Researcher: The target is an archaeal gamma carbonic anhydrase family protein.

Target sequence: MKLSYKDKQPTISNAFFVAKNASIIGDVRLRNDTMVFFNAVLRGEDKPVVVEERSAVLDNAFVEGSRIGGGSLISHGATVHFAEIGEKVLIGIGAIVLDECIINQGAVIGAGAVVLSGTEVGENSLYTGVPAEKVKNIQGEKRVNTALASLREKCKHYHES

Starting minibinder: GKTEEEFARLAQLLFKLIAVQAKLAKKLPKYFEDDDDEDADFPGKDPEIQKLIQENRRVAQQFQQAEDRLKERHGFSAADLQAFFKAVAAEKQQ

Predicted starting complex, target first:
Amino acid sequence: MKLSYKDKQPTISNAFFVAKNASIIGDVRLRNDTMVFFNAVLRGEDKPVVVEERSAVLDNAFVEGSRIGGGSLISHGATVHFAEIGEKVLIGIGAIVLDECIINQGAVIGAGAVVLSGTEVGENSLYTGVPAEKVKNIQGEKRVNTALASLREKCKHYHES
Amino acid sequence: GKTEEEFARLAQLLFKLIAVQAKLAKKLPKYFEDDDDEDADFPGKDPEIQKLIQENRRVAQQFQQAEDRLKERHGFSAADLQAFFKAVAAEKQQ
């Protein structure tokens, strides 16, 4: 479902997959080869949502007023609220990224982690827990590239019955 | 006082977030391991999983609103609040 909000409307460039039951509301910009999965909500009312090239927003995820850097993955049920997500970042299952966070390139936010408002997560860092704290350095790009490749292959097999 | 009540509210909301994380980890143990990769076969249609995700989001939004009130109306910095939350979370995990 695509919905305008005031004079703001979605802009979808050559997306690879956009689920019919995803909610794409207001100024939401989906760049080339992006994937938006089932029941995801992208809300660009007060601030735009920009999903850069090859990034994916998975089932039941919620993204509001945020930029998602290229080749990044917002996993199942994750929430990204008024934040900046860098390139090749993994936001884990059910993780929450709160207002004014900056998640730098190659970072991994562990499943269920809560990144408190105003936190800057360093490049190639693994953060876990509530509140999220750095656990170690990590090669987030490798994890994200593997996951995105699997997702793109999976998308080729969805068929109406 | 009112400030004390709002900090108690924030602590309560943080505990709810921790509890939802624990419930998700119990239902999805393979996804909560440090070395586990994301899995495209995630059971997103499971009503219990969807309910937990919705609760997590609702509590997170309430948490953000409560935090904003403390910053805006009572002058606490983000650093003050982060220190508070880390102390509360450390006590909960013991």
């Amino acid at each position: 479902m695509k919905l305008s909000y005031k004079d703001k409307q979605p802009t979808i460039s050559n997306a690879f997959f956009v689920a019919k039951n995803a909610s794409i509301i207001g100024d939401v910009r989906l760049r080339n080869d992006t994937m938006v999965f089932f029941n995801a909500v992208l809300r660009g009312e007060d601030k735009p949502v920009v999903v850069e090239e090859r990034s994916a927003v998975l089932d039941n995820a919620f993204v509001e007023g945020s930029r998602i850097g290229g080749g990044s993955l917002i996993s199942h049920g994750a929430t990204v609220h008024f934040a900046e997500i860098g390139e090749k970042v993994l936001i884990g299952i059910g993780a929450i990224v709160l207002d004014e966070c900056i998640i730098n390139q190659g970072a991994v936010i562990g499943a269920g982690a809560v990144v408190l408002s105003g936190t800057e997560v360093g490049e190639n860092s693994l953060y876990t827990g509530v509140p999220a704290e750095k656990v170690k350095n990590i090669q987030g790009e490798k994890r994200v590239n593997t996951a995105l490749a699997s997702l793109r292959e999976k998308c080729k097999h969805y068929h109406e019955s | 006082g009112k400030t004390e009540e709002e900090f108690a509210r924030l602590a309560q909301l943080l505990f709810k977030l921790i509890a939802v994380q624990a419930k998700l980890a119990k239902k999805l143990p393979k996804y909560f391991e440090d070395d586990d990769d994301e899995d495209a076969d995630f059971p997103g249609k499971d009503p219990e999983i969807q309910k937990l995700i919705q609760e997590n989001r609702r509590v997170a939004q309430q948490f953000q609103q409560a935090e904003d009130r403390l910053k805006e109306r009572h002058g606490f910095s983000a650093a003050d609040l982060q220190a508070f939350f880390k102390a509360v979370a450390a006590e909960k995990q013991q």

Modeller: All structures here, and all gains, losses and ties, are computed estimates rather than measurements.

Researcher: What does F42->T do to the binder?

Modeller: It comes out behind the starting design in the prediction. The loop phenylalanine rests against the target's H76 and I93, whereas threonine makes no lasting contact, and the binder shifts. The small, polar side chain probably cannot cover the same surface.

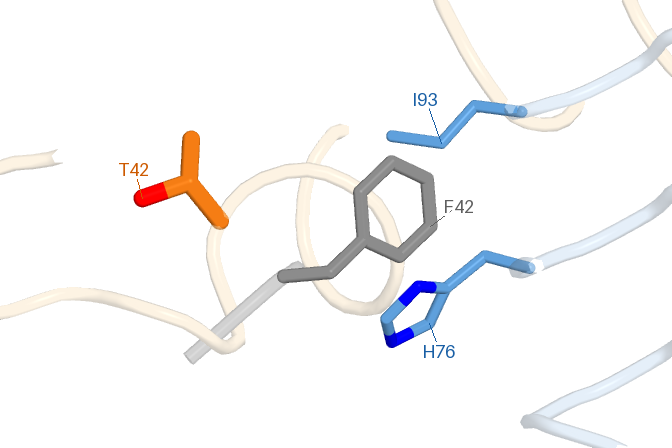
F42->T near target H76 and I93, with the old side chain gray, the new one orange and target residues blue. Only one of the repeated predictions is pictured each time, with dashes for its possible hydrogen bonds; the text counts only contacts that most of the models share.

Researcher: And Q64->G, in the second helix?

Modeller: That is predicted to destabilize the complex. Glutamine lies against target D99 and hydrogen-bonds to its backbone and to S117. Glycine loses all of this, and the binder moves. Its flexibility may also weaken the helix.

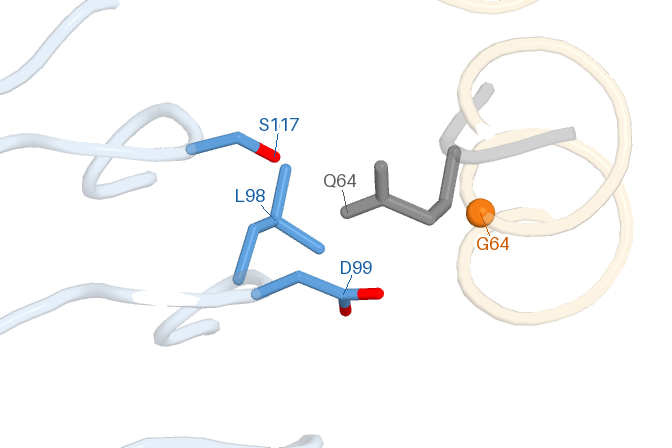
Q64->G with target L98, D99 and S117.

Researcher: How does D39->L fare in the loop?

Modeller: It is predicted to be tolerated, with no gain. A backbone hydrogen bond to target H76 gives way to leucine packing against L58, L73 and I93, while the binder's E38 loses its hold on target L73 and S75. These changes may cancel, and the starting design stays.

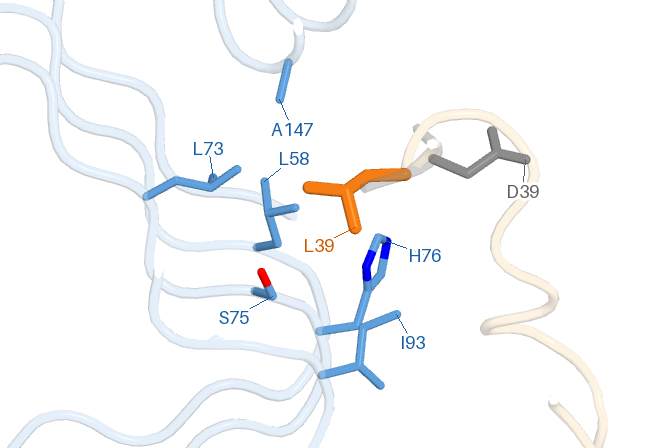
D39->L with target L58, L73, S75, H76, I93 and A147.

Researcher: What about Q50->S in the second helix?

Modeller: The prediction is about level. Glutamine only grazes the target's N39 and N60, so little seems to be lost when serine makes no stable contact.

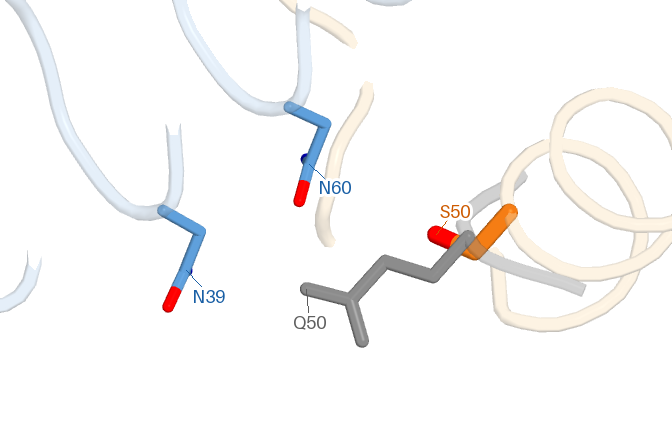
Q50->S beside target N39 and N60.

Researcher: Suppose the loop takes D41->V.

Modeller: This candidate is predicted to be damaging. Aspartate forms a salt bridge with target K154, which uncharged valine cannot do. The binder repositions and the valine backbone hydrogen-bonds to target H76, apparently too little compensation.

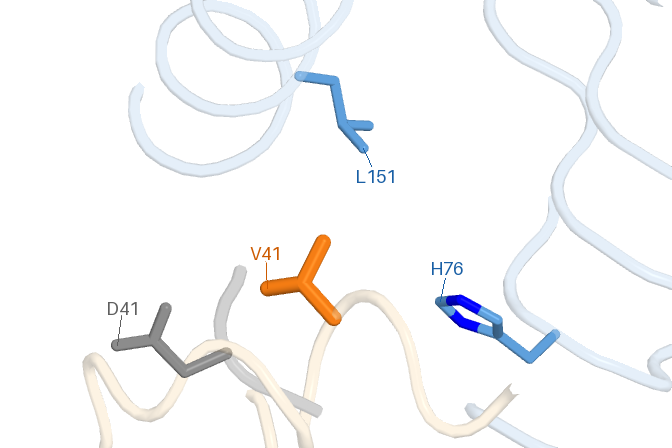
D41->V near target H76 and L151, with the old binder overlaid on the new pose.

Researcher: What happens with G44->P?

Modeller: It comes out behind in the prediction. The loop glycine makes a backbone hydrogen bond to target N60. Proline restricts the backbone and lacks an amide hydrogen, either of which could disrupt that arrangement. The variant cannot be placed reliably on the target, so the cause remains uncertain.

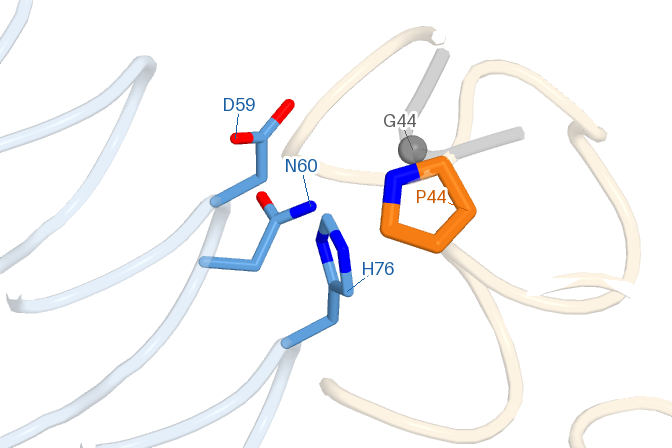
G44->P near target D59, N60 and H76, with the variant overlaid on the earlier pose.

Researcher: And F32->K, earlier in the loop?

Modeller: The replacement is predicted to be tolerated, and is not kept. Phenylalanine sits on target A111 and G112, while lysine just brushes R143. The binder shifts, bringing its L28 against target I93 and A111, which may make up for the missing ring.

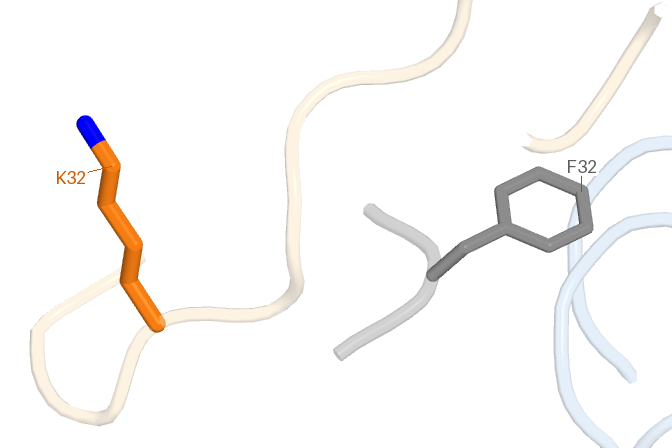
F32->K, with the old binder overlaid on the new pose and no target residue near enough to draw.

Researcher: What about its neighbour, Y31->K?

Modeller: It is predicted to be roughly neutral. Tyrosine's packing against target I93 is exchanged for a backbone hydrogen bond to R143. The binder's L28 takes over at I93, and its F32 reaches target L90 and V108, so nearby hydrophobic residues seem able to fill in.

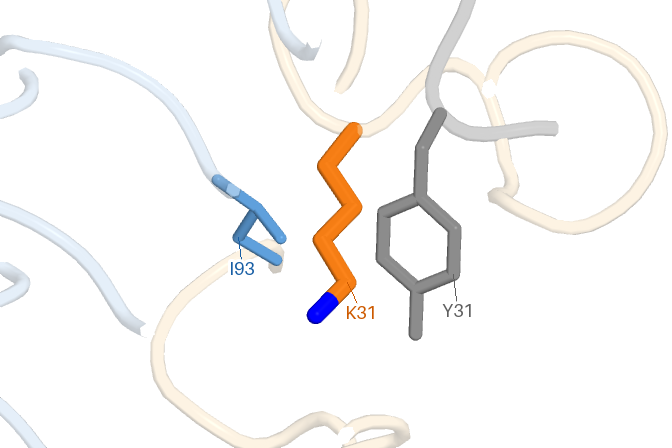
Y31->K near target I93, with the old binder overlaid on the new pose.

Researcher: How does D41->E compare?

Modeller: It is predicted to destabilize the complex. Glutamate keeps the negative charge, yet the salt bridge to target K154 disappears, no steady contact replaces it, and the binder shifts. Taken with valine, this suggests that the position needs both aspartate's charge and its short reach.

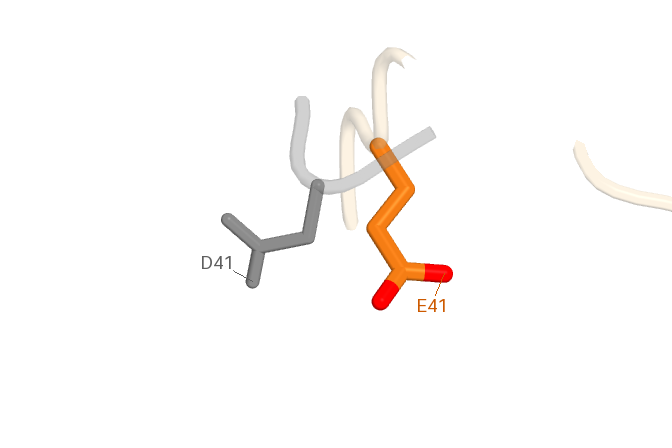
D41->E, with the old binder overlaid on the new pose and no target residue near enough to draw.

Researcher: What does L17->Y do in the first helix?

Modeller: It comes out far behind in the prediction. Leucine makes a hydrophobic contact with target V114. Tyrosine is larger and has a polar tip, so it may not fit, although the model finds no dependable placement of the binder to confirm that.

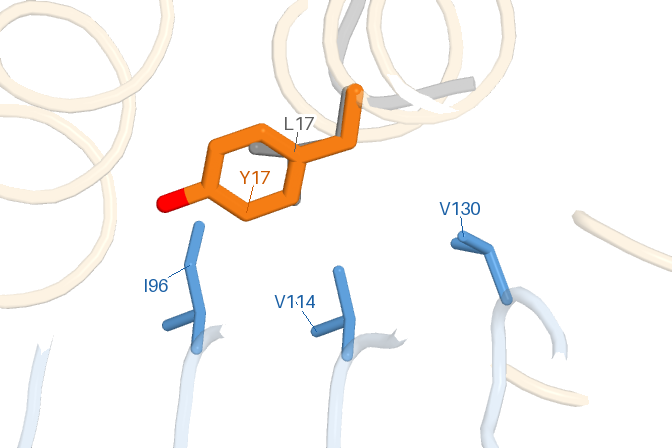
L17->Y with target I96, V114 and V130.

Researcher: And Q93->R, at the end of the third helix?

Modeller: This is predicted to be advantageous, and becomes the best design so far. Glutamine has no regular partner, while the longer arginine just reaches target V130. The binder's D35 also gains a backbone hydrogen bond to target R143. Extra reach may help, though such light contact explains the gain only partly.

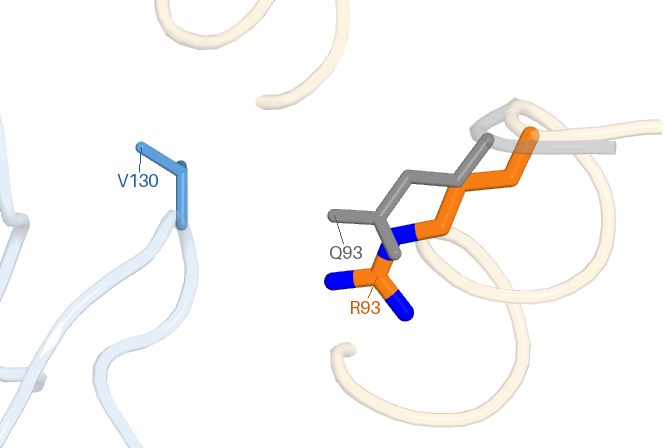
Q93->R beside target V130.

Researcher: With that arginine in place, what about Q50->K?

Modeller: It comes out behind the best design so far in the prediction. A faint contact with target N60 vanishes, but serine lost it without penalty, so that is unlikely to be the cause. Elsewhere, the binder's Q21 leaves target V130 and its R57 loses a hydrogen bond to the backbone of target G77. The added positive charge may disturb the fit indirectly.

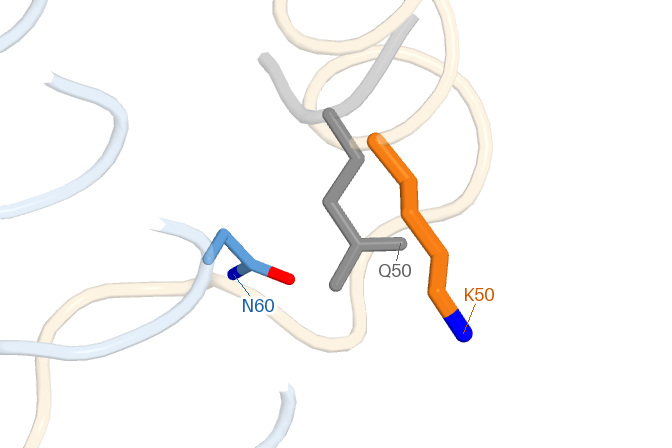
Q50->K beside target N60.

Researcher: How does K45->M fare in the loop?

Modeller: It is predicted to stabilize the complex, and joins R93 in the best design so far. Lysine has no consistent contact, and methionine lightly touches target N60. An uncharged side chain may sit more easily at this edge, but the contacts give no clear explanation, especially as the binder's D36 and E38 lose interactions.

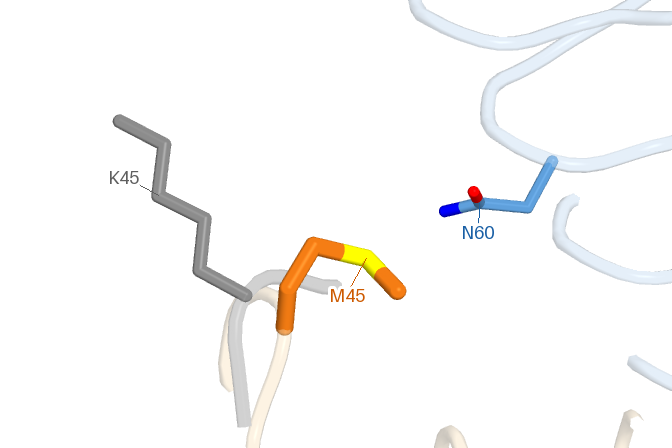
K45->M beside target N60.

Researcher: What about D36->N?

Modeller: It comes out ahead in the prediction and is carried forward too. Aspartate only skims target R143, whereas asparagine hydrogen-bonds to it through the binder's backbone. The binder's D39 now forms a salt bridge with R143 and lies against L90, and its A40 meets target A147. Removing a charge from this acidic loop may let it settle more closely.

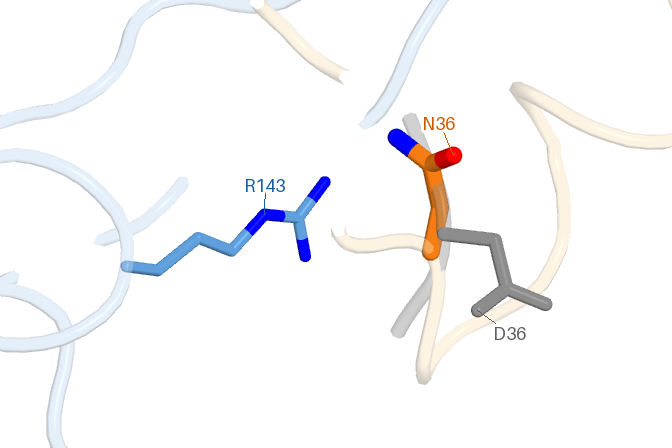
D36->N beside target R143.

Researcher: And Q21->N in the first helix?

Modeller: That is predicted to be severely damaging. Glutamine lies against target G112 and V130. Asparagine keeps the V130 contact and hydrogen-bonds to the G112 backbone, but the binder's N36 and D39 both lose target R143. The shorter side chain may draw the helix into a position that suits the loop less well.

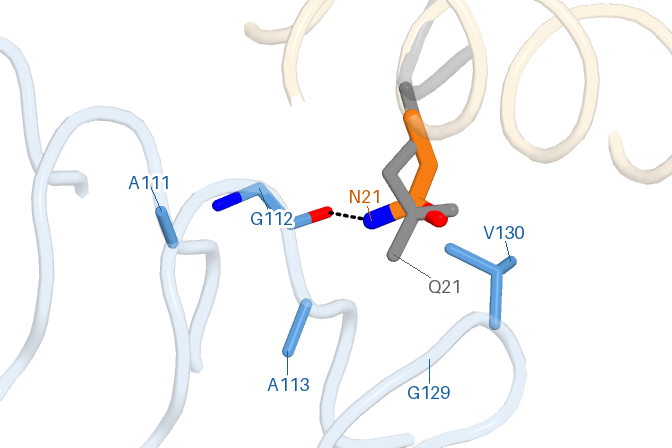
Q21->N with target A111, G112, A113, G129 and V130.

Researcher: What does F42->Y do?

Modeller: It falls far behind the best design so far in the prediction. Tyrosine stays against target H76 but loses I93, and the binder's D39, A40 and M45 lose packing against target L90, L151 and H76, respectively. The added hydroxyl seems poorly accommodated. Together with threonine, this points to a need for a large, nonpolar side chain.

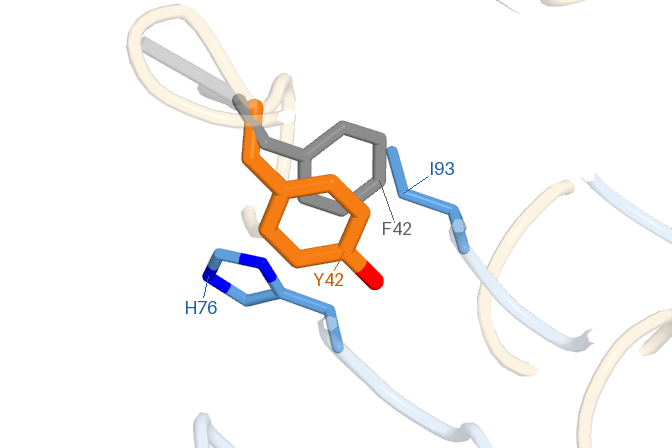
F42->Y with target H76 and I93.

Researcher: Which design is best overall?

Modeller: The one carrying D36->N/K45->M/Q93->R. It comes out far ahead of the start in the prediction, with a confidently modelled interface.

Final sequence: GKTEEEFARLAQLLFKLIAVQAKLAKKLPKYFEDDNDEDADFPGMDPEIQKLIQENRRVAQQFQQAEDRLKERHGFSAADLQAFFKAVAAEKRQ

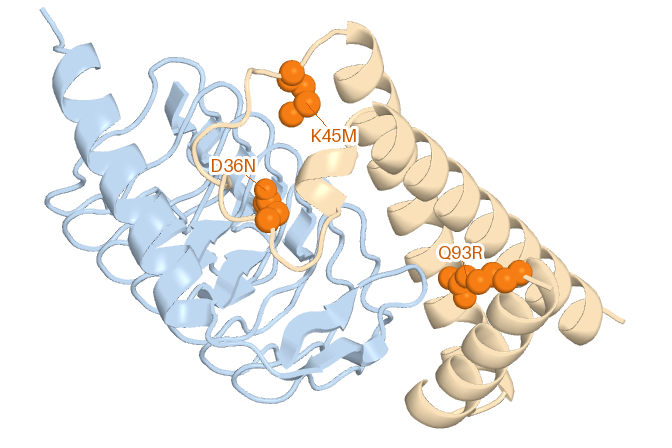
The whole final complex, with the target pale blue, the binder pale orange and side chains that differ from the start as orange spheres.

Researcher: What does this target want from a binder?

Modeller: In the binder's loop, the predictions favor phenylalanine at 42 against target H76 and I93, aspartate at 41 for K154, and flexible glycine at 44. They also favor uncharged N36 and M45. In the final model, the binder's N36 and D39 engage target R143, while its M45 rests on N60 and H76.

On the helices, they favor leucine at 17, glutamine at 21 against target G112 and V130, glutamine at 64 for D99, and arginine at 93, which finally hydrogen-bonds to the V130 backbone. The binder's R57 also bonds around target G77 to T79, and its F63 and F85 cover L116, though none of these is tested by replacement.

In the starting design, binder positions 31, 32 and 39 each tolerate a change, as does 50 with serine. The predictions argue against tyrosine at 17, proline at 44, lysine at 50 and glycine at 64. They also warn against assuming that similar side chains are interchangeable, since Q21->N, D41->E and F42->Y all come out behind.